Q: What is the target, and where does the binder meet it?

A: It is the delta subunit of DNA-directed RNA polymerase from Mycoplasmatota, possibly just one domain. The site is mostly helical, with adjoining loops and strands. All structures and binding outcomes here come from computation, not measurement.

Q: The target sequence is: MKTMVDVAIEYLNSHGQDNFENIFTAVKKEFQEKWQNEAKKNNLTMEEILVKKTGEFYKLLTVYAKFTHLGNNEWDLSYIEK

The starting binder, an antibody Fv, is: VH: QVQLVQSGAEVKKPGSSVKVSCKASGGSSDDLLISWVRQAPGQGLEWMGWIYLEIRQTNYAQKFQGRVIITADESSNTAYMELNSLKSEDTAVYYCAKETIYVDLGPQIPATFVIDIWGQGTMVTVSS VL: DIVLTQTPLSLPVSLGDQASISCRSSQSVVNSHVKPLPHWYLQKPGQSPKLLIYKVSDRYSGVPDRFSGSGSGTDFTLKISRVEAEDLGVYFCSQVSESKRVTFGAGTKLELK

Predicted structure:
């Protein structure tokens, strides 16, 4: 099963370092239909679900050792995992 | 809401090890970030490290690197802290504590980490 | 690592007094992915610490409004407008660095004169 982290790793492997917005755009594209269904099930707007998923994904980038913050909102894979 | 329940007090000899458990219950089980903090008698709080249970990612304080091992069993929402090569100065109350990560508005918002829920503490006494 | 310096280390008060506790951070860097905003805890005798104030000034659920936090840069303050008996104990400030390490101040003991 592909996770948000898996999508981010694939993105950074193929595109190199990038800012959070571009990485998360790839994540949104992968999960768009799943999140639309979750929003309907929970009686939420798509905007509300996206805010939630944005926060969840940012938490993962921050805690997961495979990601390195390079400053100025640029992220890459940690050098060991490239 | 989330409650943290720790294993009972322990009396240990110098040179031995101790392993304290911390079970999280109530609330949602995902997004559990558990810190370990100790407090020697009459002294302040000393952070030891944390574990993010879902992926078992750890972070250790430099002072404890190589002596502390923090692990988790995600299926039981339980974190463990093992401290090796005990000395009398390791006599302390050991707390587990849950952190919450606040992300303020938008995709570029910085995160704020906060310890908000504490376990009851586990007294570990190291004496010869 | 961040060093947090609390003053005073002991604060004798009478009930009903206004109390003020300072926390100075060795680091004022505000970077993009983790903000080292200080938090405040109270530890009553024989109890675990409890969160009072987070992100400088936000009161945690159930914390009375006589507690307020303020500050910026490296200098932060916790104020109690009218001290009650239940407020006695040791107050700790805390920050989390960009490397996600947690630091506590040495504590300020709020006690009766």
């Amino acid at each position: 099963m592909k996770t948000m982290v898996d999508v981010a790793i694939e993105y950074l492997n193929s595109h190199g370092q990038d800012n959070f917005e571009n990485i998360f755009t790839a994540v949104k594209k992968e999960f768009q239909e799943k999140w639309q269904n979750e929003a309907k099930k929970n009686n939420l707007t798509m905007e509300e679900i996206l805010v939630k998923k944005t926060g969840e994904f940012y938490k993962l980038l921050t805690v997961y050792a495979k990601f390195t913050h390079l400053g100025n909102n640029e992220w890459d894979l940690s050098y060991i995992e490239k | 809401q989330v409650q943290l329940v720790q294993s009972g007090a322990e009396v240990k000899k110098p040179g031995s090890s101790v392993k304290v458990s911390c079970k999280a219950s109530g609330g949602s089980s995902d997004d559990l970030l558990i810190s370990w903090v100790r407090q020697a008698p009459g002294q302040g709080l000393e952070w030891m490290g944390w574990i993010y249970l879902e992926i078992r990612q750890t972070n250790y304080a430099q002072k404890f690197q190589g002596r502390v091992i923090i692990t988790a069993d995600e299926s039981s929402n339980t974190a463990y802290m093992e401290l090796n090569s005990l000395k009398s100065e390791d006599t302390a109350v050991y707390y587990c504590a849950k952190e919450t990560i606040y992300v303020d508005l938008g995709p570029q918002i910085p995160a704020t980490f906060v310890i908000d829920i504490w376990g009851q503490g586990t007294m570990v006494t190291v004496s010869s | 690592d961040i060093v947090l310096t609390q003053t005073p280390l002991s604060l004798p008060v009478s009930l009903g007094d206004q109390a003020s506790i300072s926390c100075r951070s060795s680091q004022s860097v505000v970077n993009s992915h983790v903000k080292p905003l200080p938090h405040w805890y109270l530890q009553k005798p024989g109890q675990s610490p409890k969160l009072l104030i987070y992100k400088v000034s936000d009161r945690y659920s159930g914390v009375p409004d006589r507690f307020s936090g303020s500050g910026s840069g490296t200098d932060f303050t916790l104020k109690i407008s009218r001290v009650e008996a239940e407020d006695l104990g040791v107050y700790f400030c805390s920050q989390v660095s960009e490397s996600k390490r947690v630091t506590f101040g040495a504590g300020t003991k709020l006690e009766l004169k």

How do they fit together?

A: HC and LC mark the binder's heavy and light chains, each numbered sequentially; residues without a chain label are the target's. HC CDR-H3 lies along the helix bearing Y58, K59, T62 and V63. CDR-H2 covers V63 and the loop residues Y64 and A65, while the LC reaches T62 and the strand residues H69 and W75.

Q: What does the replacement HC D31R do in CDR-H1?

A: It is predicted to boost binding. The aspartate forms a salt bridge with K59, whereas the arginine forms one with E56 and lies against E56 and L60. Its longer reach may suit this spot, though neighbors shift too: CDR-H2 gains contact with Y64, while some contact with V63 and Y58 is lost. This variant becomes the parent, the design that subsequent replacements build on.

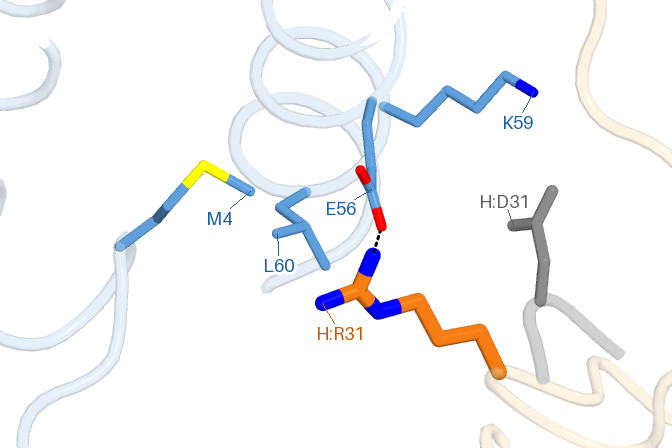
HC D31R is shown with the old side chain in gray, the new one in orange, and target M4, E56, K59 and L60 in blue. Here and below, any dashes link polar atoms that lie close in one sampled model; a bond that most other predictions lack is treated as absent in the text.

Q: How about HC I55E, in CDR-H2?

A: This variant is predicted to bind worse. Isoleucine rests against Y64; glutamate keeps that contact, hydrogen-bonds to Y64 and reaches L60. However, HC Y52 loses Y64, and HC Q57 loosens its hold on V63 and A65. Placing a charge against a largely nonpolar patch may also cost more than the hydrogen bond returns.

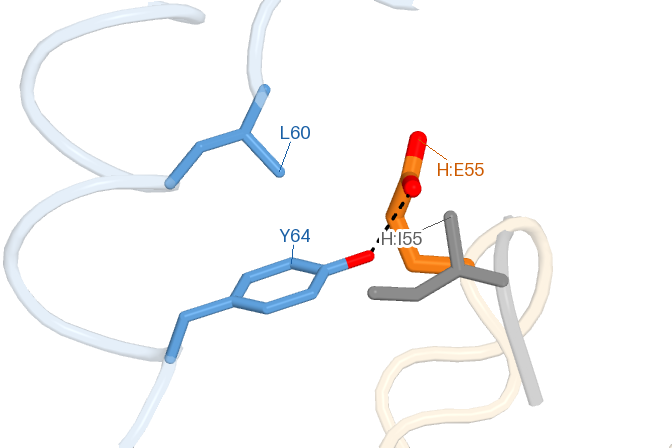
HC I55E appears beside L60 and Y64, with the old binder laid onto the new pose.

Q: And HC Q57S, in the same loop?

A: It is predicted to diminish binding. Glutamine hydrogen-bonds to the backbone of V63 and A65 and lies against Y64 and A65. Serine is probably too short to do this, though the variant has no reliable pose to inspect.

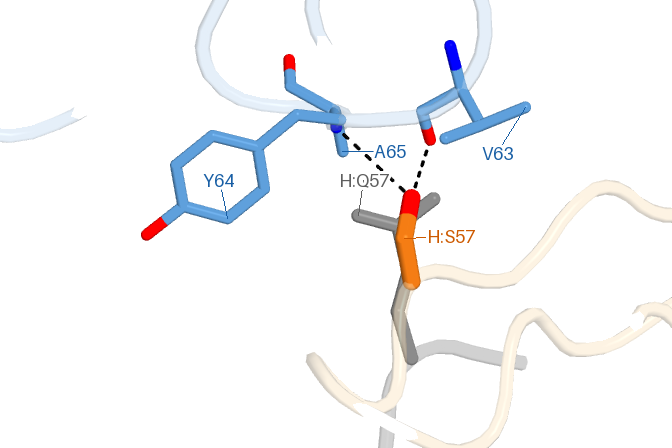
HC Q57S is shown near V63, Y64 and A65.

Q: What happens with HC F113N, in CDR-H3?

A: The variant is predicted to bind far worse. The parent's ring sits against T62, which offers a methyl group for nonpolar contact. With the smaller, polar asparagine, the complex no longer settles into a dependable arrangement.

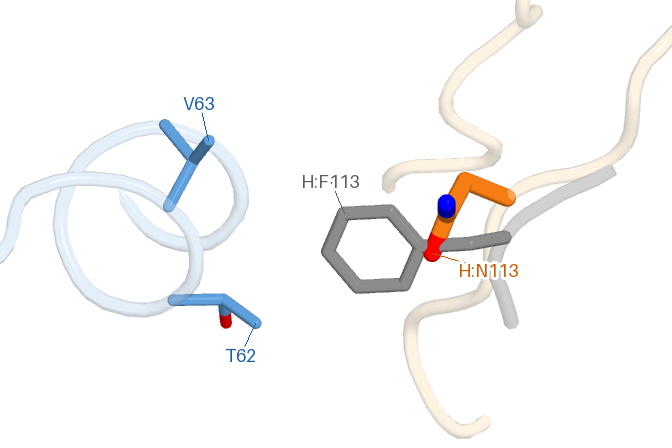
HC F113N appears with T62 and V63, the variant laid onto the parent's pose.

Q: What about HC I101V, also in CDR-H3?

A: That is predicted to diminish binding sharply. Isoleucine leans on K59, whose long hydrocarbon stem can serve as a nonpolar surface. Valine is just one carbon smaller, yet the binder's placement becomes uncertain, suggesting a close fit here.

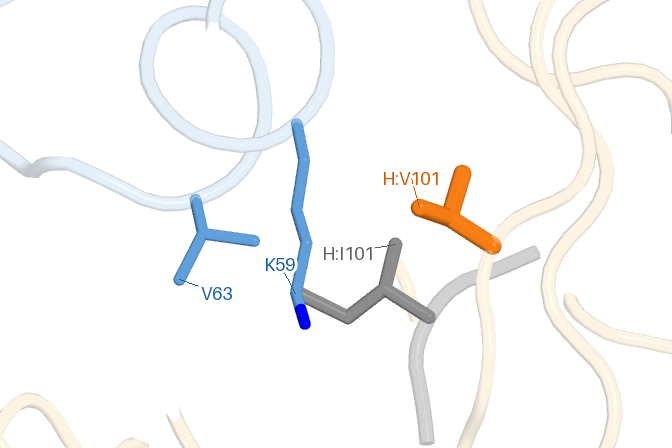
HC I101V is shown beside K59 and V63.

Q: How does LC V34F fare in CDR-L1?

A: It is predicted to bind much worse. Valine only grazes T62, and phenylalanine yields no trustworthy pose. The ring may be too bulky, but the contacts cannot establish that.

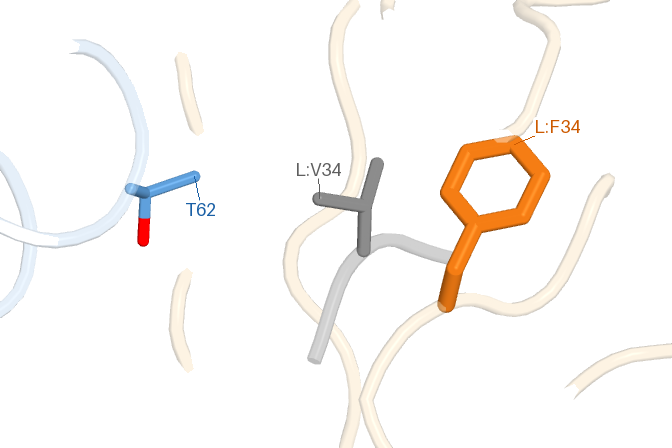
LC V34F is shown next to T62.

Q: And HC Y52L, in CDR-H2?

A: Predicted binding is about the same. Leucine touches V63 and Y64 just as tyrosine does, so a ring seems dispensable. Elsewhere, HC F113 gains V63 and HC R31 lies less closely against E56. The parent keeps its tyrosine.

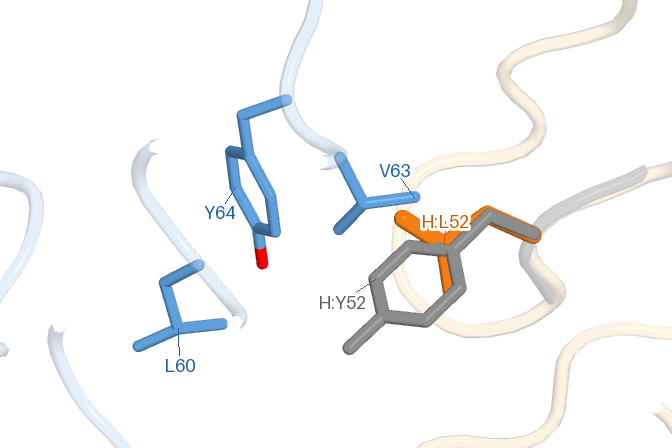
HC Y52L appears among L60, V63 and Y64.

Q: What does HC L105T do in CDR-H3?

A: It is predicted to diminish binding greatly. Leucine lies over G55, where the lack of a side chain leaves the helix surface open. Shorter, more polar threonine probably covers it poorly, although no clear pose emerges.

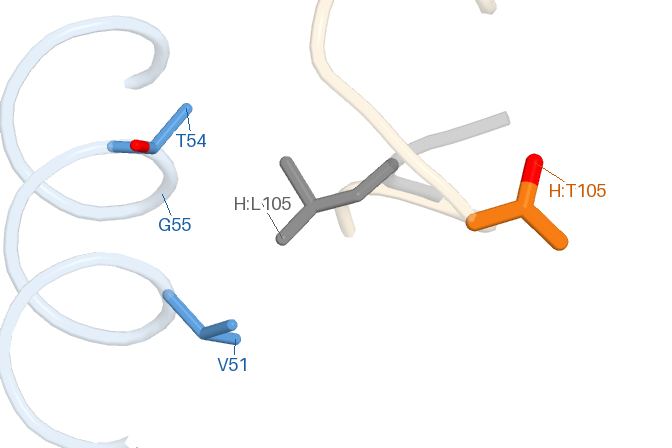
HC L105T is shown with V51, T54 and G55.

Q: What about HC F113L?

A: This variant is predicted to bind far worse, again without a credible pose. Leucine retains nonpolar character, so that alone seems insufficient against T62; the ring's size or flat shape probably matters.

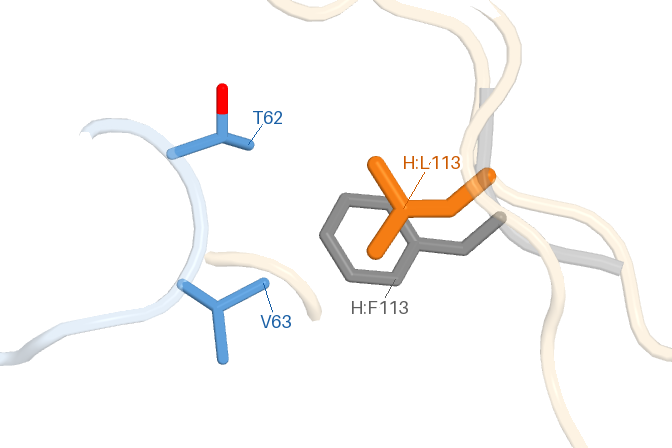
HC F113L is shown beside T62 and V63.

Q: And HC I101T?

A: It is predicted to diminish binding severely, leaving the pose unresolved. Threonine, like valine, is branched but shorter than isoleucine, which fits the idea that covering K59 takes the full nonpolar length.

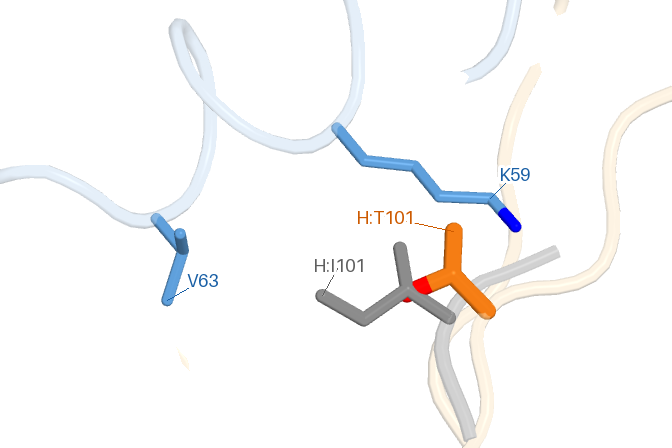
HC I101T appears with K59 and V63, the variant laid onto the parent's pose.

Q: How does HC I55L fare?

A: This variant is predicted to bind better. Leucine keeps isoleucine's contact with Y64 and adds L60, perhaps because branching farther from the backbone reaches the patch without bringing a charge. HC W50 and HC F113 regain V63, and HC Y52 trades Y64 for L60, although HC R31 gives up its nonpolar contacts. This becomes the parent.

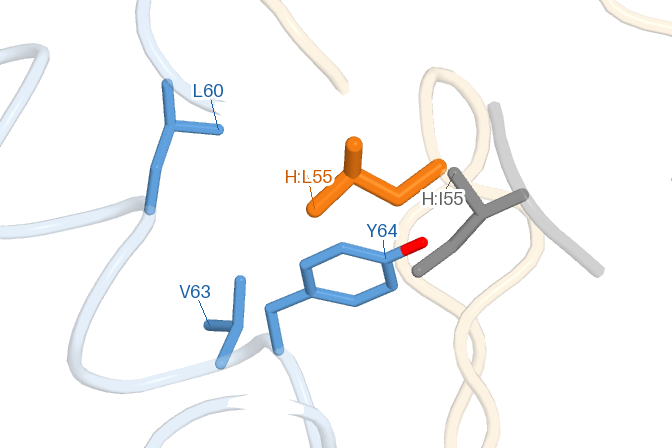
HC I55L is shown among L60, V63 and Y64.

Q: What happens with LC H33S, in CDR-L1?

A: Predicted binding hardly changes. Histidine touches T62, H69 and W75 and hydrogen-bonds to H69. Serine loses T62 but still meets the other two, with a backbone hydrogen bond to H69 that may compensate. The parent retains histidine.

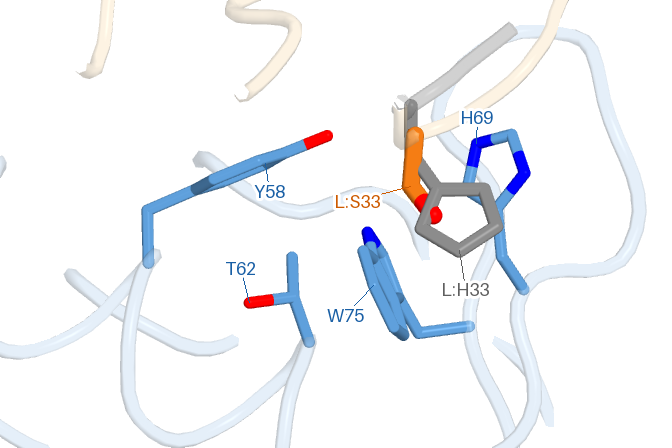
LC H33S appears with Y58, T62, H69 and W75.

Q: And HC L55V?

A: It is predicted to diminish binding. Valine still meets Y64 but loses L60, and renewed contact between HC R31 and E56 does not make up the difference. Reach appears to count here.

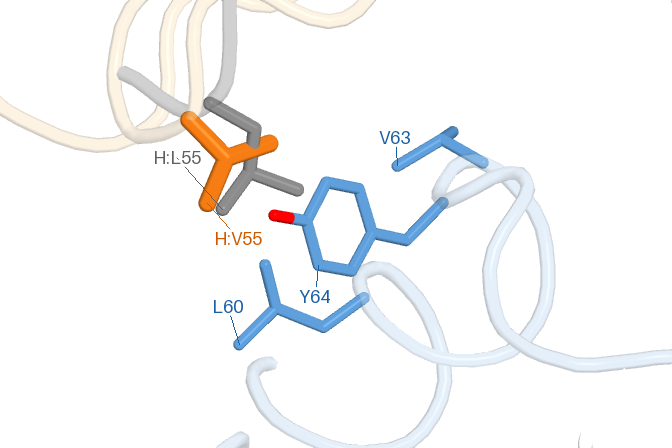
HC L55V is shown beside L60, V63 and Y64.

Q: What does HC P110S do in CDR-H3?

A: The variant is predicted to bind far better. Proline and serine both merely brush Y58, so direct contact does not explain it. Removing proline's backbone constraint may let the loop settle differently: HC V103 gains G55, and LC V34 moves against T62 as LC H33 and LC K100 ease away from it. This is the new parent.

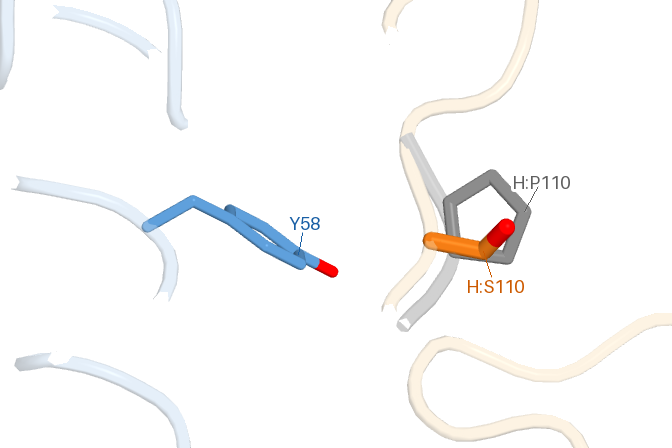
HC P110S is shown next to Y58.

Q: How about HC Q57T?

A: It is predicted to bind worse. Threonine keeps Y64 but loses both the contact with A65 and the hydrogen bond to its backbone, and the salt bridge from HC R31 to E56 also disappears. Like serine, it seems too short.

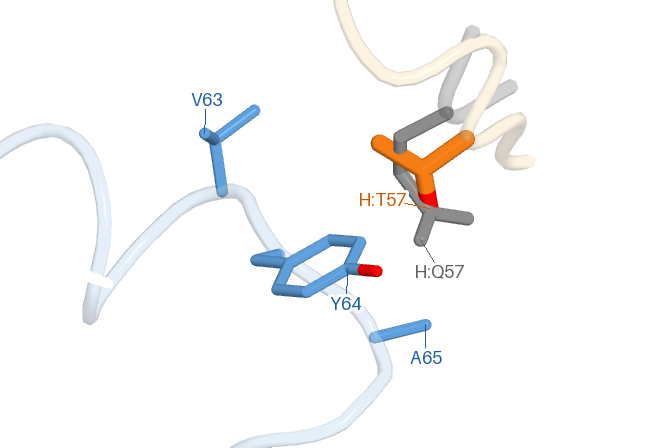
HC Q57T appears near V63, Y64 and A65.

Q: And HC Y52F?

A: The variant is predicted to bind about as well as the parent. Either ring rests against L60 and V63, suggesting that the hydroxyl adds little. Tyrosine stays.

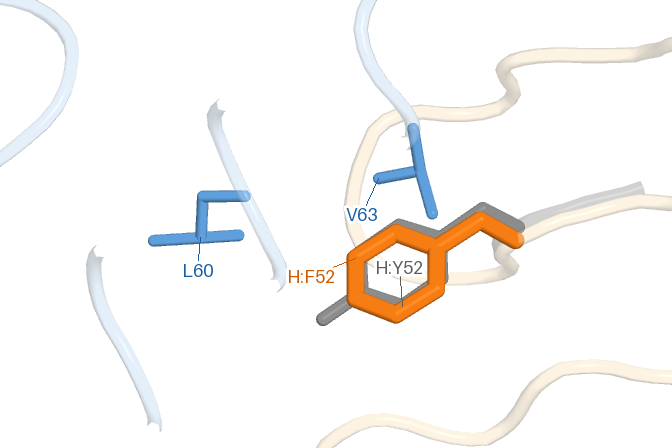
HC Y52F is shown with L60 and V63.

Q: What happens with HC F113S?

A: It is predicted to diminish binding greatly. Phenylalanine spans T62 and V63 in this parent, while serine makes no lasting contact with the target. A new backbone hydrogen bond from LC H33 to Y58 does not offset the loss.

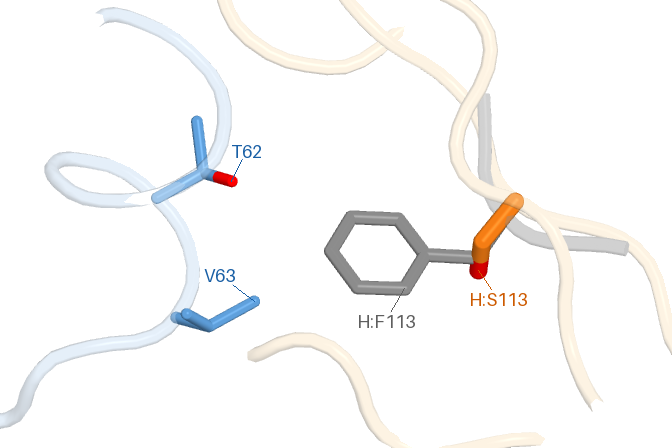
HC F113S appears beside T62 and V63.

Q: How does HC L105F fare?

A: Predicted binding is essentially unchanged. Leucine now lies against V51 and T54, and phenylalanine covers both plus G55. The surface seems to accommodate either large nonpolar side chain, and the parent keeps leucine.

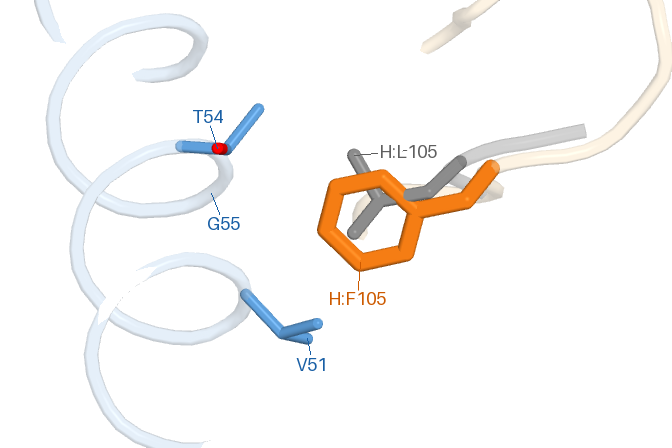
HC L105F is shown with V51, T54 and G55.

Q: Which design comes out best overall?

A: The one carrying HC D31R, HC I55L and HC P110S. It is predicted to bind far better than the start, with a confidently modelled interface. Its sequence is: VH: QVQLVQSGAEVKKPGSSVKVSCKASGGSSDRLLISWVRQAPGQGLEWMGWIYLELRQTNYAQKFQGRVIITADESSNTAYMELNSLKSEDTAVYYCAKETIYVDLGPQISATFVIDIWGQGTMVTVSS VL: DIVLTQTPLSLPVSLGDQASISCRSSQSVVNSHVKPLPHWYLQKPGQSPKLLIYKVSDRYSGVPDRFSGSGSGTDFTLKISRVEAEDLGVYFCSQVSESKRVTFGAGTKLELK

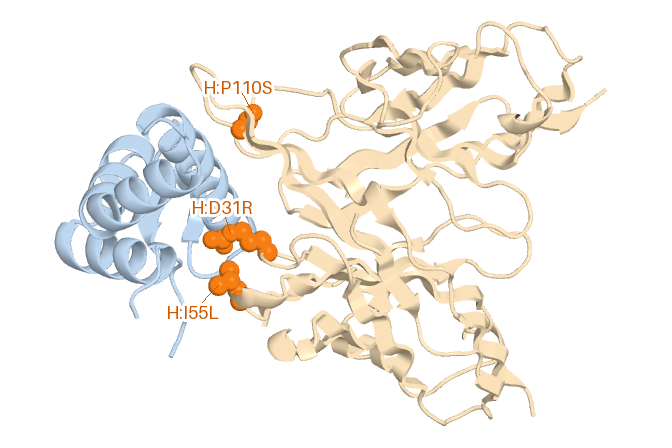
The final complex has the target in pale blue, the binder in pale orange, and side chains that differ from the start as orange spheres.

Q: What does this target want from a binder?

A: The predictions favor close nonpolar coverage of its helical face by CDR-H3: phenylalanine at HC 113 against T62 and V63, isoleucine at HC 101 against K59, and leucine or phenylalanine at HC 105 over V51 and T54. HC V103, I109 and A111 gather around Y58, though they are not varied here. Serine is favored over proline at HC 110, possibly for loop flexibility.

Around that core, they favor arginine at HC 31 to pair with E56, leucine at HC 55 beside Y64, and glutamine at HC 57 to reach the backbone of A65. HC 52 tolerates tyrosine, phenylalanine or leucine, and LC 33 takes histidine or serine against H69 and W75.

The predictions argue against shorter side chains at HC 57, 101, 105 and 113, glutamate or valine at HC 55, and a bulky ring at LC 34.